# Side-chain substitutions in a minibinder against a Spirochaetota peptidase domain

The target is a peptidase S24/S26A/S26B/S26C domain-containing protein from Spirochaetota.

Target sequence: MEKETGFPSPAQGYEAKGIDLNELLIKNPAAMYFMEMASREMLMKGVFPESLLLVDRSRPPRPGALVVIRHCGEFLCREMRLRDRSVVFTNGEDEIVPEPDTEVFGTVSAVIRRL

Starting binder sequence: NEEALEEALKEMTEEELEAFIEFLEEQPEAVEKSPELSDEMKERIQDILYSIIWYALMELIKKKKQ

Predicted structure:
Amino acid sequence: MEKETGFPSPAQGYEAKGIDLNELLIKNPAAMYFMEMASREMLMKGVFPESLLLVDRSRPPRPGALVVIRHCGEFLCREMRLRDRSVVFTNGEDEIVPEPDTEVFGTVSAVIRRL
Amino acid sequence: NEEALEEALKEMTEEELEAFIEFLEEQPEAVEKSPELSDEMKERIQDILYSIIWYALMELIKKKKQ
């Protein structure tokens, strides 16, 4: 049907197959983890407390990606940036410089927040 | 193989690692611009490149703190 100003109504007269969110969002289930965002530290990046993070441990971190790192004994959600043979993890206000024991737990592939 | 990669990186000097990282940092864009690769292949190759870059950066950090 029409797409000019919105999205299709569910009542348009035929039943579509249900959307399988696992197929849509999870490409490698054995490597996927759900983590709840408890902190306000990523508000500047639009990640609110109580958001559910889908974390893919099979993907390497990339510049611009949101990642979950383990840094100084804590799990943190940050954006990865590469610059001139160095890497930092930022929340939009501060930058974390990794230590030798800093680990990337995984890449955030989706953020889910119930309204 | 991550263990083999990490061991190879440990054998490199700090100067060799810096040159290696500098070379690698140019490769993801070159892959993205390739007209011969499918989008799927570009993504796979870039994942490998960024994995290597990450391990090399971490080894460089370790060497600089010793």

All structures and outcomes here are computed predictions, untested by experiment.

## Round 1: Asn1Asp + Ile53Phe

The starting design serves as the template, the best design so far. Its Asn1 makes no lasting target contact, and Ile53 grazes the target's Leu82. The variant underperforms badly in silico. With no reliable binding pose to inspect, crowding by the larger ring is only a possibility.

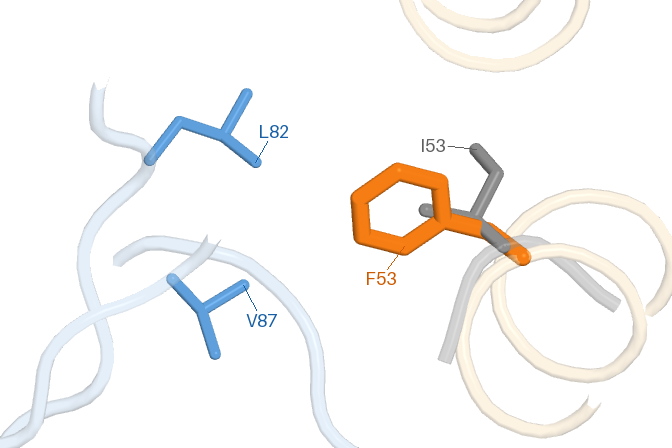
Ile53Phe near target Leu82 and Val87, with the old side chain gray, the new one orange and target residues blue. These views use one predicted model apiece and draw its polar contacts as dashes; the text goes by what most predictions agree on, which may be fewer bonds.

## Round 2: Ile53Phe + Lys65Ala

The same phenylalanine accompanies removal of Lys65, which forms a salt bridge with target Glu99 and rests on Pro100. Predicted binding is weaker. The pose is again uncertain, and suspicion falls on Phe53, common to both rounds.

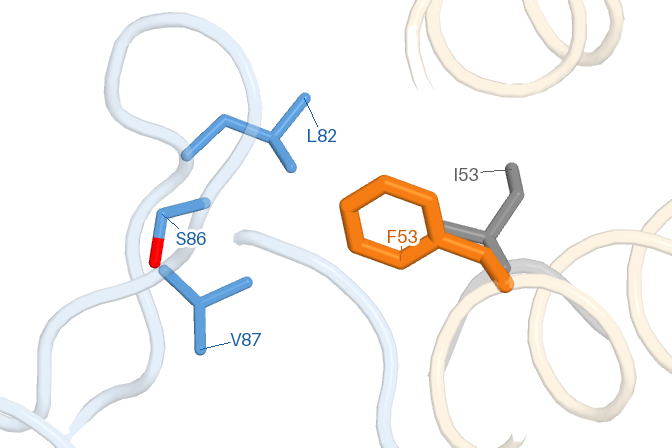
Ile53Phe with target Leu82, Ser86 and Val87.

## Round 3: Glu43Asp + Leu57Tyr

Binder Glu43 pairs with target Arg59 and hydrogen-bonds to Arg62 through the backbone, while Leu57 lies against target Arg85, Ser86 and Val87. The calculation rates the variant about level with the template, which stays. Asp43 forms salt bridges to both arginines and Tyr57 also reaches Leu82. These gains may be offset elsewhere, as binder Ile21 loses its packing on Arg85 and Glu25 its hydrogen bond to that residue's backbone.

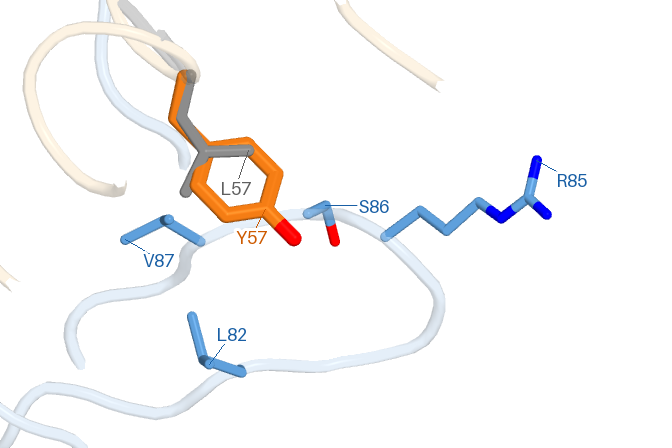
Leu57Tyr among target Leu82, Arg85, Ser86 and Val87.

## Round 4: Leu57Tyr + Lys65Ala

Leu57, on the target's Arg85–Val87 stretch, now changes together with Lys65, the partner of target Glu99. This combination is disfavored. Tyr57 sits as before, with the same losses at Arg85, and Ala65 only brushes Pro100. Giving up contacts at both sites may be too costly for this template.

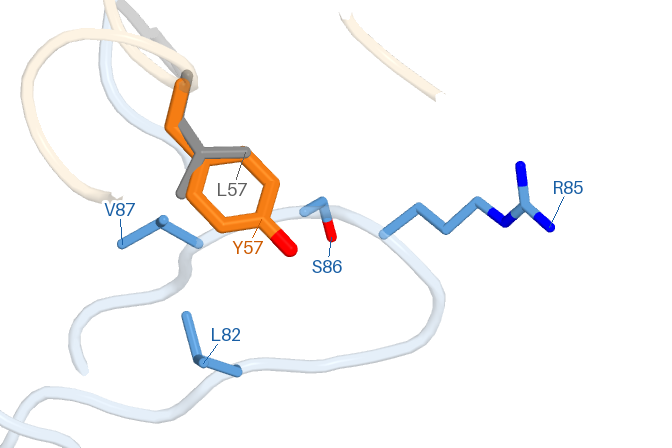
Leu57Tyr beside target Leu82 and Arg85–Val87.

## Round 5: Ile53Val + Lys65Phe

Ile53, at the edge of target Leu82, shrinks, and an aromatic ring replaces the lysine beside Glu99 and Pro100. By the model, binding is far less likely. No dependable pose emerges to show which substitution is responsible.

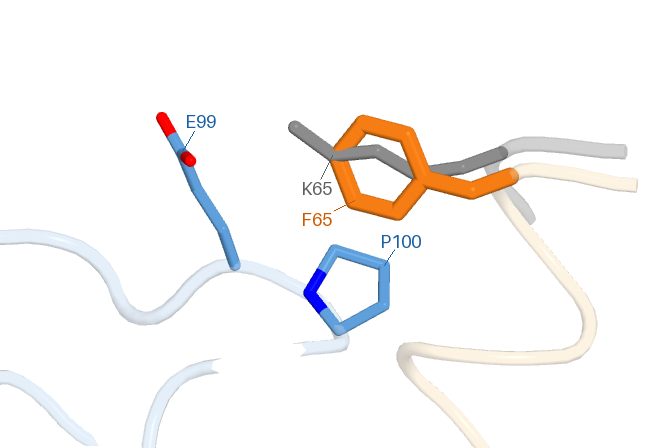
Lys65Phe with target Glu99 and Pro100.

## Round 6: Glu43Leu + Ile53Gly

Glu43 gives up the charge it presents to target Arg59, and Ile53 the side chain that skims Leu82. The calculation strongly disfavors the pair and finds no convincing pose. Leucine cannot form a salt bridge, and glycine tends to destabilize helices. Ile53 may matter mainly to the binder's own fold, which would fit the setbacks with phenylalanine and valine too.

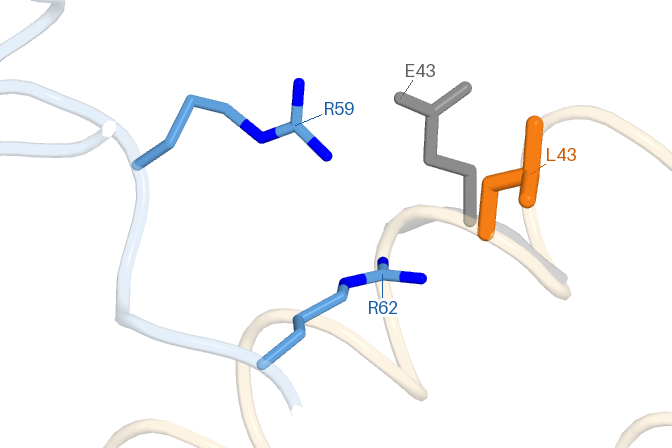
Glu43Leu, overlaid on the template's pose, with target Arg59 and Arg62.

## Round 7: Glu43Asp + Trp54Met

The acid facing target Arg59 shortens, and methionine replaces Trp54, which packs against target Pro61, Val87, Phe89 and Val104. Predicted binding is much weaker, and the pose is unresolved. Since Asp43 was tolerated in round 3, the likelier cause is that slender methionine cannot cover this hydrophobic patch as the broad indole does.

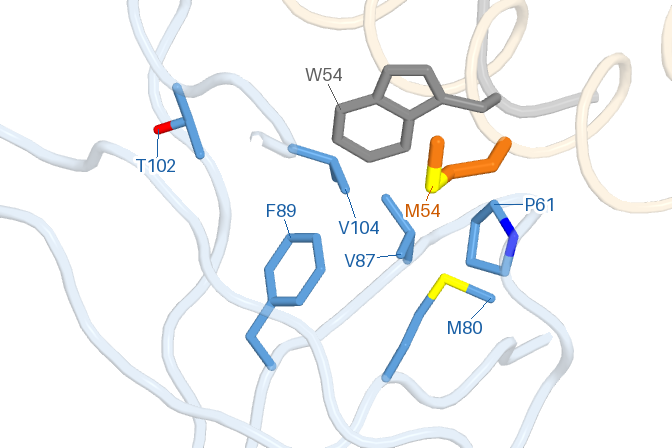
Trp54Met amid target Pro61, Met80, Val87, Phe89, Thr102 and Val104.

## Round 8: Glu22Val + Glu43Asp

Binder Glu22 leans on target Arg85, and Glu43 pairs with Arg59. The variant outperforms the template in silico and replaces it. Val22 keeps the packing on Arg85, which gains a salt bridge from binder Glu18. Asp43 bridges Arg59 and Arg62, although binder Gln46 loses its hydrogen bond to Arg62. The added charge pairing plausibly helps, but neither substitution is tested alone.

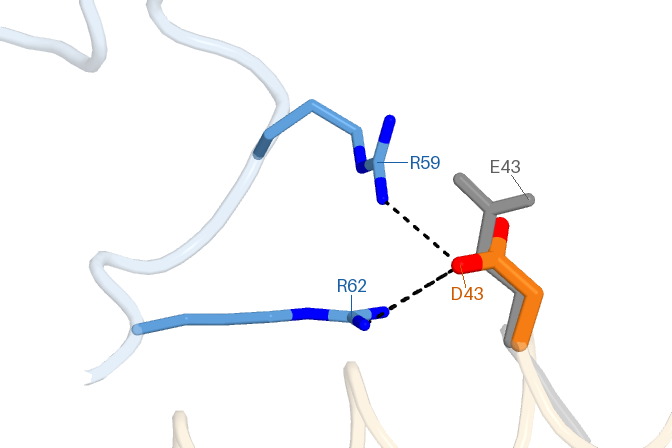
Glu43Asp with target Arg59 and Arg62.

## Round 9: Gln46Trp + Asp47Gln

Gln46 now has only marginal contact with target Arg62, whereas Asp47 forms salt bridges with Arg59 and Arg62 and packs on Pro60. The model finds the variant much less likely to bind and cannot place it reliably. Neutralizing an acid between arginines is a plausible cause, though the bulky tryptophan may contribute.

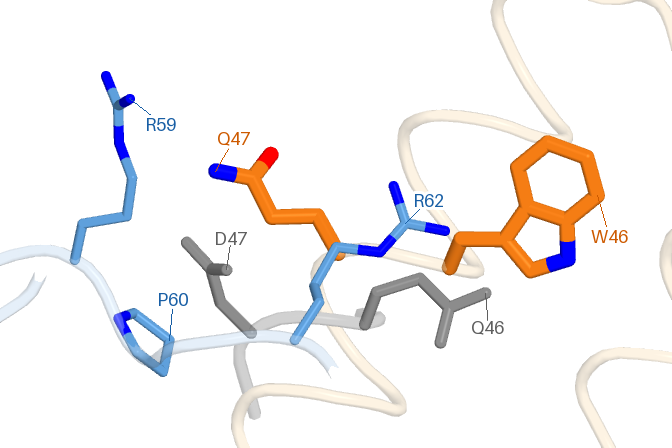
Gln46Trp + Asp47Gln near target Arg59, Pro60 and Arg62.

## Round 10: Tyr50Asn + Leu57Phe

Binder Tyr50 covers target Arg62, Pro63 and Leu82, and Leu57 lies along Arg85–Val87. In silico, the variant falls far behind, with no trustworthy pose. Position 57 has already accommodated a ring, so suspicion rests more on small, polar asparagine, which offers little packing surface.

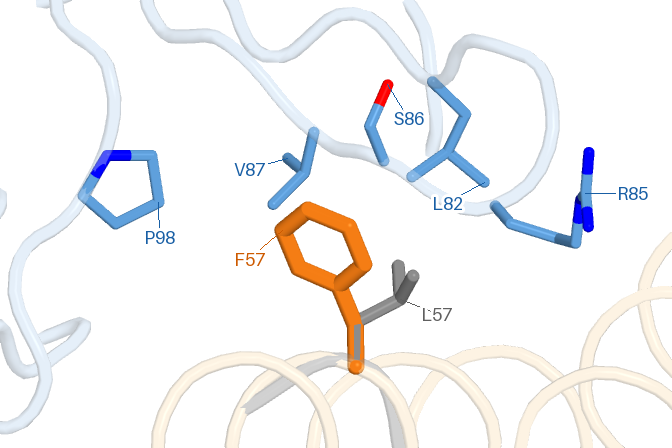
Leu57Phe, superposed on the template's pose, with target Leu82, Arg85–Val87 and Pro98.

## Round 11: Tyr50Met + Ile61Ala

Tyr50 again loses the ring that lies on target Arg62 and Pro63, while Ile61, which meets target Pro98 and Pro100, is cut back. Predicted binding weakens sharply, and the pose is uncertain. Rounds 10 and 11 together suggest that position 50 needs an aromatic face, although both carry a second substitution.

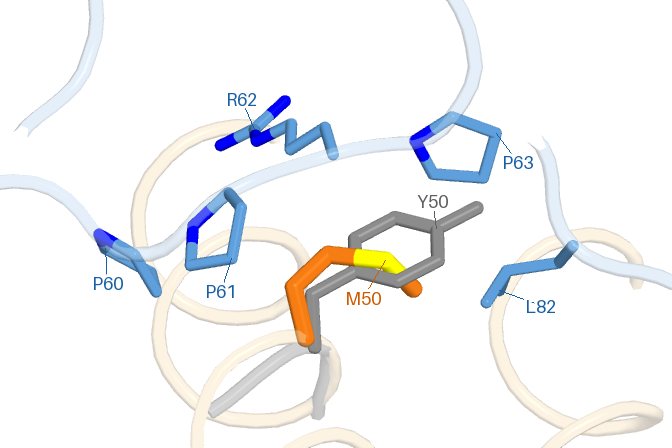
Tyr50Met, overlaid on the template's pose, with target Pro60–Pro63 and Leu82.

## Round 12: Glu25Tyr + Leu60Asp

Binder Glu25 hydrogen-bonds to the backbone of target Arg85 but sits near the like charge of Asp84. Leu60 just reaches Arg85. The variant underperforms in silico. Tyr25 packs on Leu82 and Arg85 and hydrogen-bonds to the Ser86 backbone, but Asp60 makes no stable contact and binder Leu57 leaves Arg85. The local rearrangement may outweigh the tyrosine's gains.

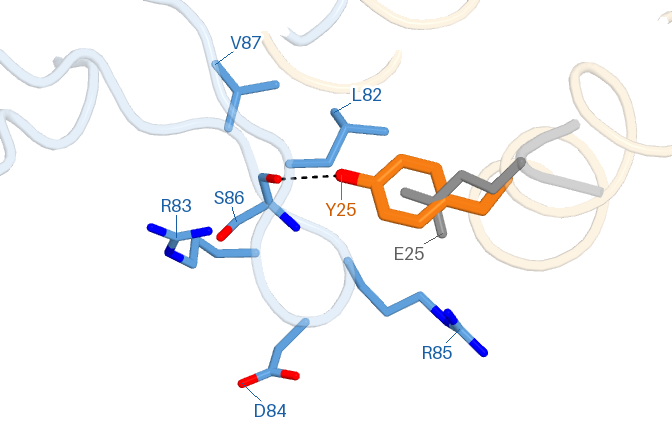
Glu25Tyr against target residues Leu82 through Val87.

## Round 13: Met58Arg + Ile61Val

Met58 rests on target Pro100, and Ile61 on Pro98 and Pro100. The calculation heavily disfavors this pair. Val61 keeps both prolines and adds Glu99, while Arg58 leaves Pro100 and only grazes Thr102. This points to the arginine, whose charge probably suits the proline surface poorly.

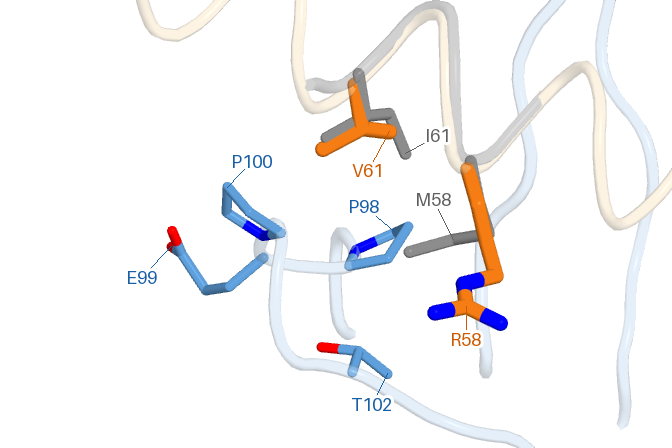
Met58Arg + Ile61Val with target Pro98, Glu99, Pro100 and Thr102.

## Round 14: Glu25Leu + Leu60Ile

Glu25, bonded to the target's Arg85 backbone, turns hydrophobic, and Leu60, at the fringe of Arg85, becomes its isomer. Binding is predicted to be weaker. Leu25 only skims target Leu82 and Asp84, and Ile60 has no persistent contact. Binder Ile61 gains Glu99, but Leu57 again leaves Arg85. Replacing Leu60 may be the liability shared with round 12.

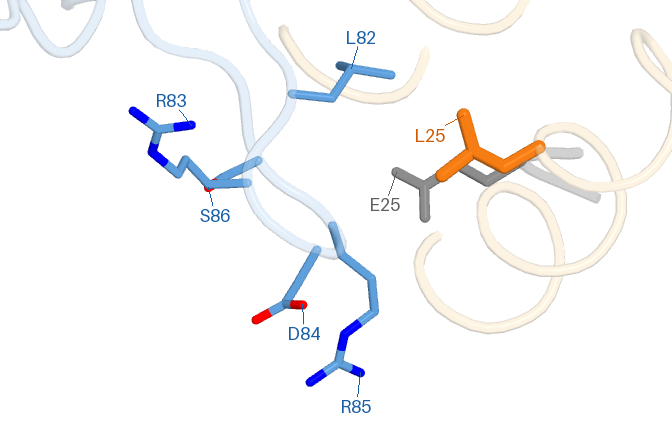
Glu25Leu alongside target residues Leu82 through Ser86.

## Round 15: Asp43Ala + Gln46Met

Asp43 holds target Arg59 and Arg62 by salt bridges, and Gln46 lightly touches Arg62. Binding becomes far less likely by the model, which settles on no firm pose. As with leucine in round 6, the missing negative charge at position 43 is the probable cause.

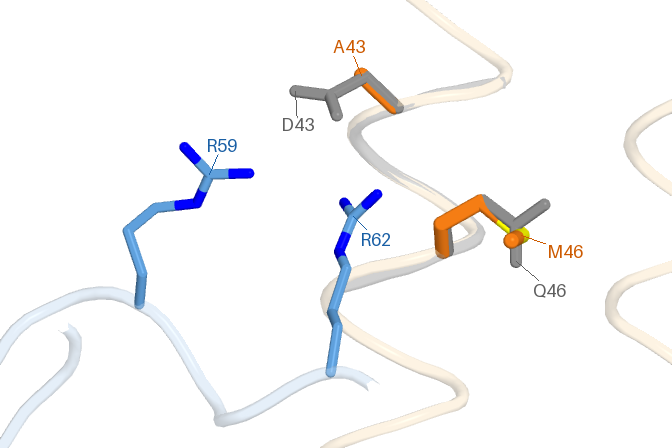
Asp43Ala + Gln46Met, placed on the template's pose, with target Arg59 and Arg62.

## Round 16: Gln46Glu + Lys65Glu

Glutamate replaces both Gln46, near target Arg62, and Lys65, paired with target Glu99. Predicted binding is essentially unchanged, and the template stays. Glu46 gains a salt bridge to Arg62, while Glu65 keeps Pro100 but loses the bridge to Glu99. The effects may cancel, or both may be small.

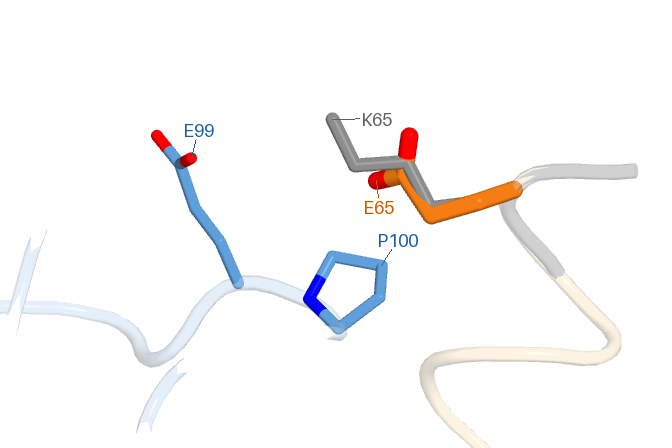
Lys65Glu beside target Glu99 and Pro100.

## Round 17: Ile61Val + Lys65Ala

Both side chains facing the target's Pro98–Pro100 loop shrink: Ile61 on the prolines, and Lys65 on Glu99 and Pro100. The calculation favors the variant, which becomes the template. Ala65 scarcely reaches Pro100, but Val61 packs along Pro98, Glu99 and Pro100, and binder Met58 gains Pro98. Smaller residues may let the helix settle against the loop. The lysine's salt bridge appears dispensable here, although alanine fared poorly with other partners.

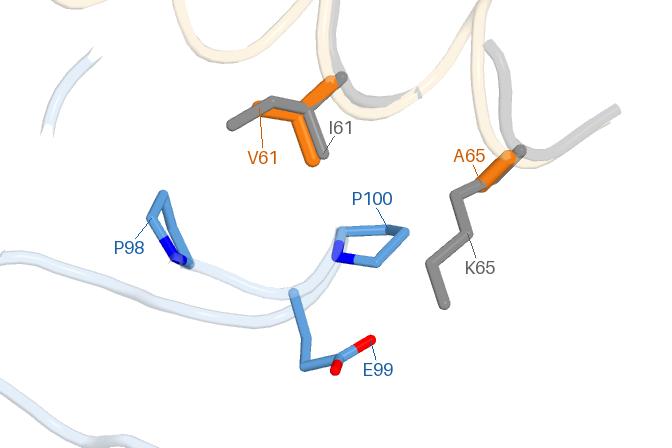
Ile61Val + Lys65Ala with target Pro98, Glu99 and Pro100.

## Round 18: Glu25Leu + Leu57Tyr

Glu25 bonds to the target's Arg85 backbone near Asp84, and Leu57 packs along Arg85–Val87. Predicted binding is stronger, and both substitutions enter the template. Leu25 packs on Arg85, while Tyr57 lies on Ser86 and Val87 and hydrogen-bonds to the Val87 backbone. Binder Tyr50 gains Pro60, though Glu18 and Ile21 release Arg85 and Met58 leaves Pro98.

Neither substitution brought a gain in earlier pairings. Together they may work because leucine removes the repulsion with Asp84 and covers Arg85 while tyrosine finds a backbone partner.

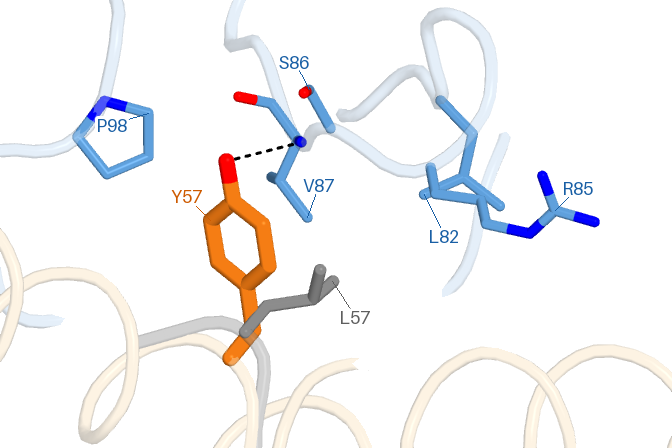
Leu57Tyr with target Leu82, Arg85–Val87 and Pro98.

## Round 19: Lys62Gln + Ala65Leu

In the current template, Lys62 and Ala65 both rest on target Pro100. The variant underperforms by a wide margin in silico. Both new residues still touch Pro100, and binder Gln46 regains its hydrogen bond to Arg62, so the contacts do not explain the decline.

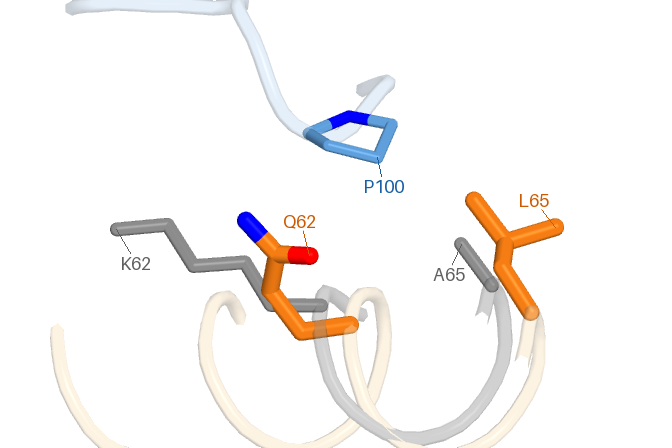
Lys62Gln + Ala65Leu at target Pro100.

## What the target asks of a binder

The best design comes from round 18 and carries Glu22Val + Glu25Leu + Glu43Asp + Leu57Tyr + Ile61Val + Lys65Ala. It far outperforms the starting design in silico, with a confidently predicted interface.

Final binder sequence: NEEALEEALKEMTEEELEAFIVFLLEQPEAVEKSPELSDEMKDRIQDILYSIIWYAYMELVKKKAQ

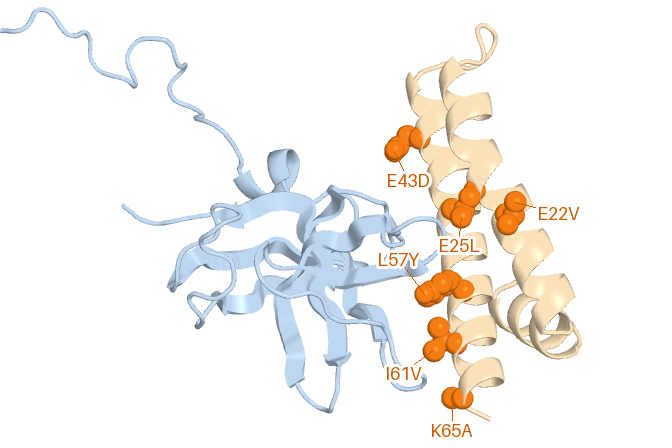
The final complex, with the target pale blue, the binder pale orange and substituted side chains as orange spheres.

Because the substitutions come in pairs, individual preferences are inferences. The predictions favor acids at binder positions 43 and 47, facing target Arg59 and Arg62. They also favor aromatic residues along the same helix: Tyr50 over target Pro60, Arg62 and Pro63, and Trp54 on Pro61, Phe89 and Val104. Tyr57 suits the target's Ser86–Val87 strand when accompanied by Leu25, which joins Val22 in packing on target Arg85. Around target Pro100, the preferred set is Met58, Lys62 and the compact Val61 and Ala65.

The calculations argue against neutralizing either acid, removing the rings at 50 or 54, placing arginine at 58 or putting a bulky hydrophobic residue at 65. They also favor keeping Ile53 and Leu60, since every variant that replaces either is disfavored, despite how little they touch the target.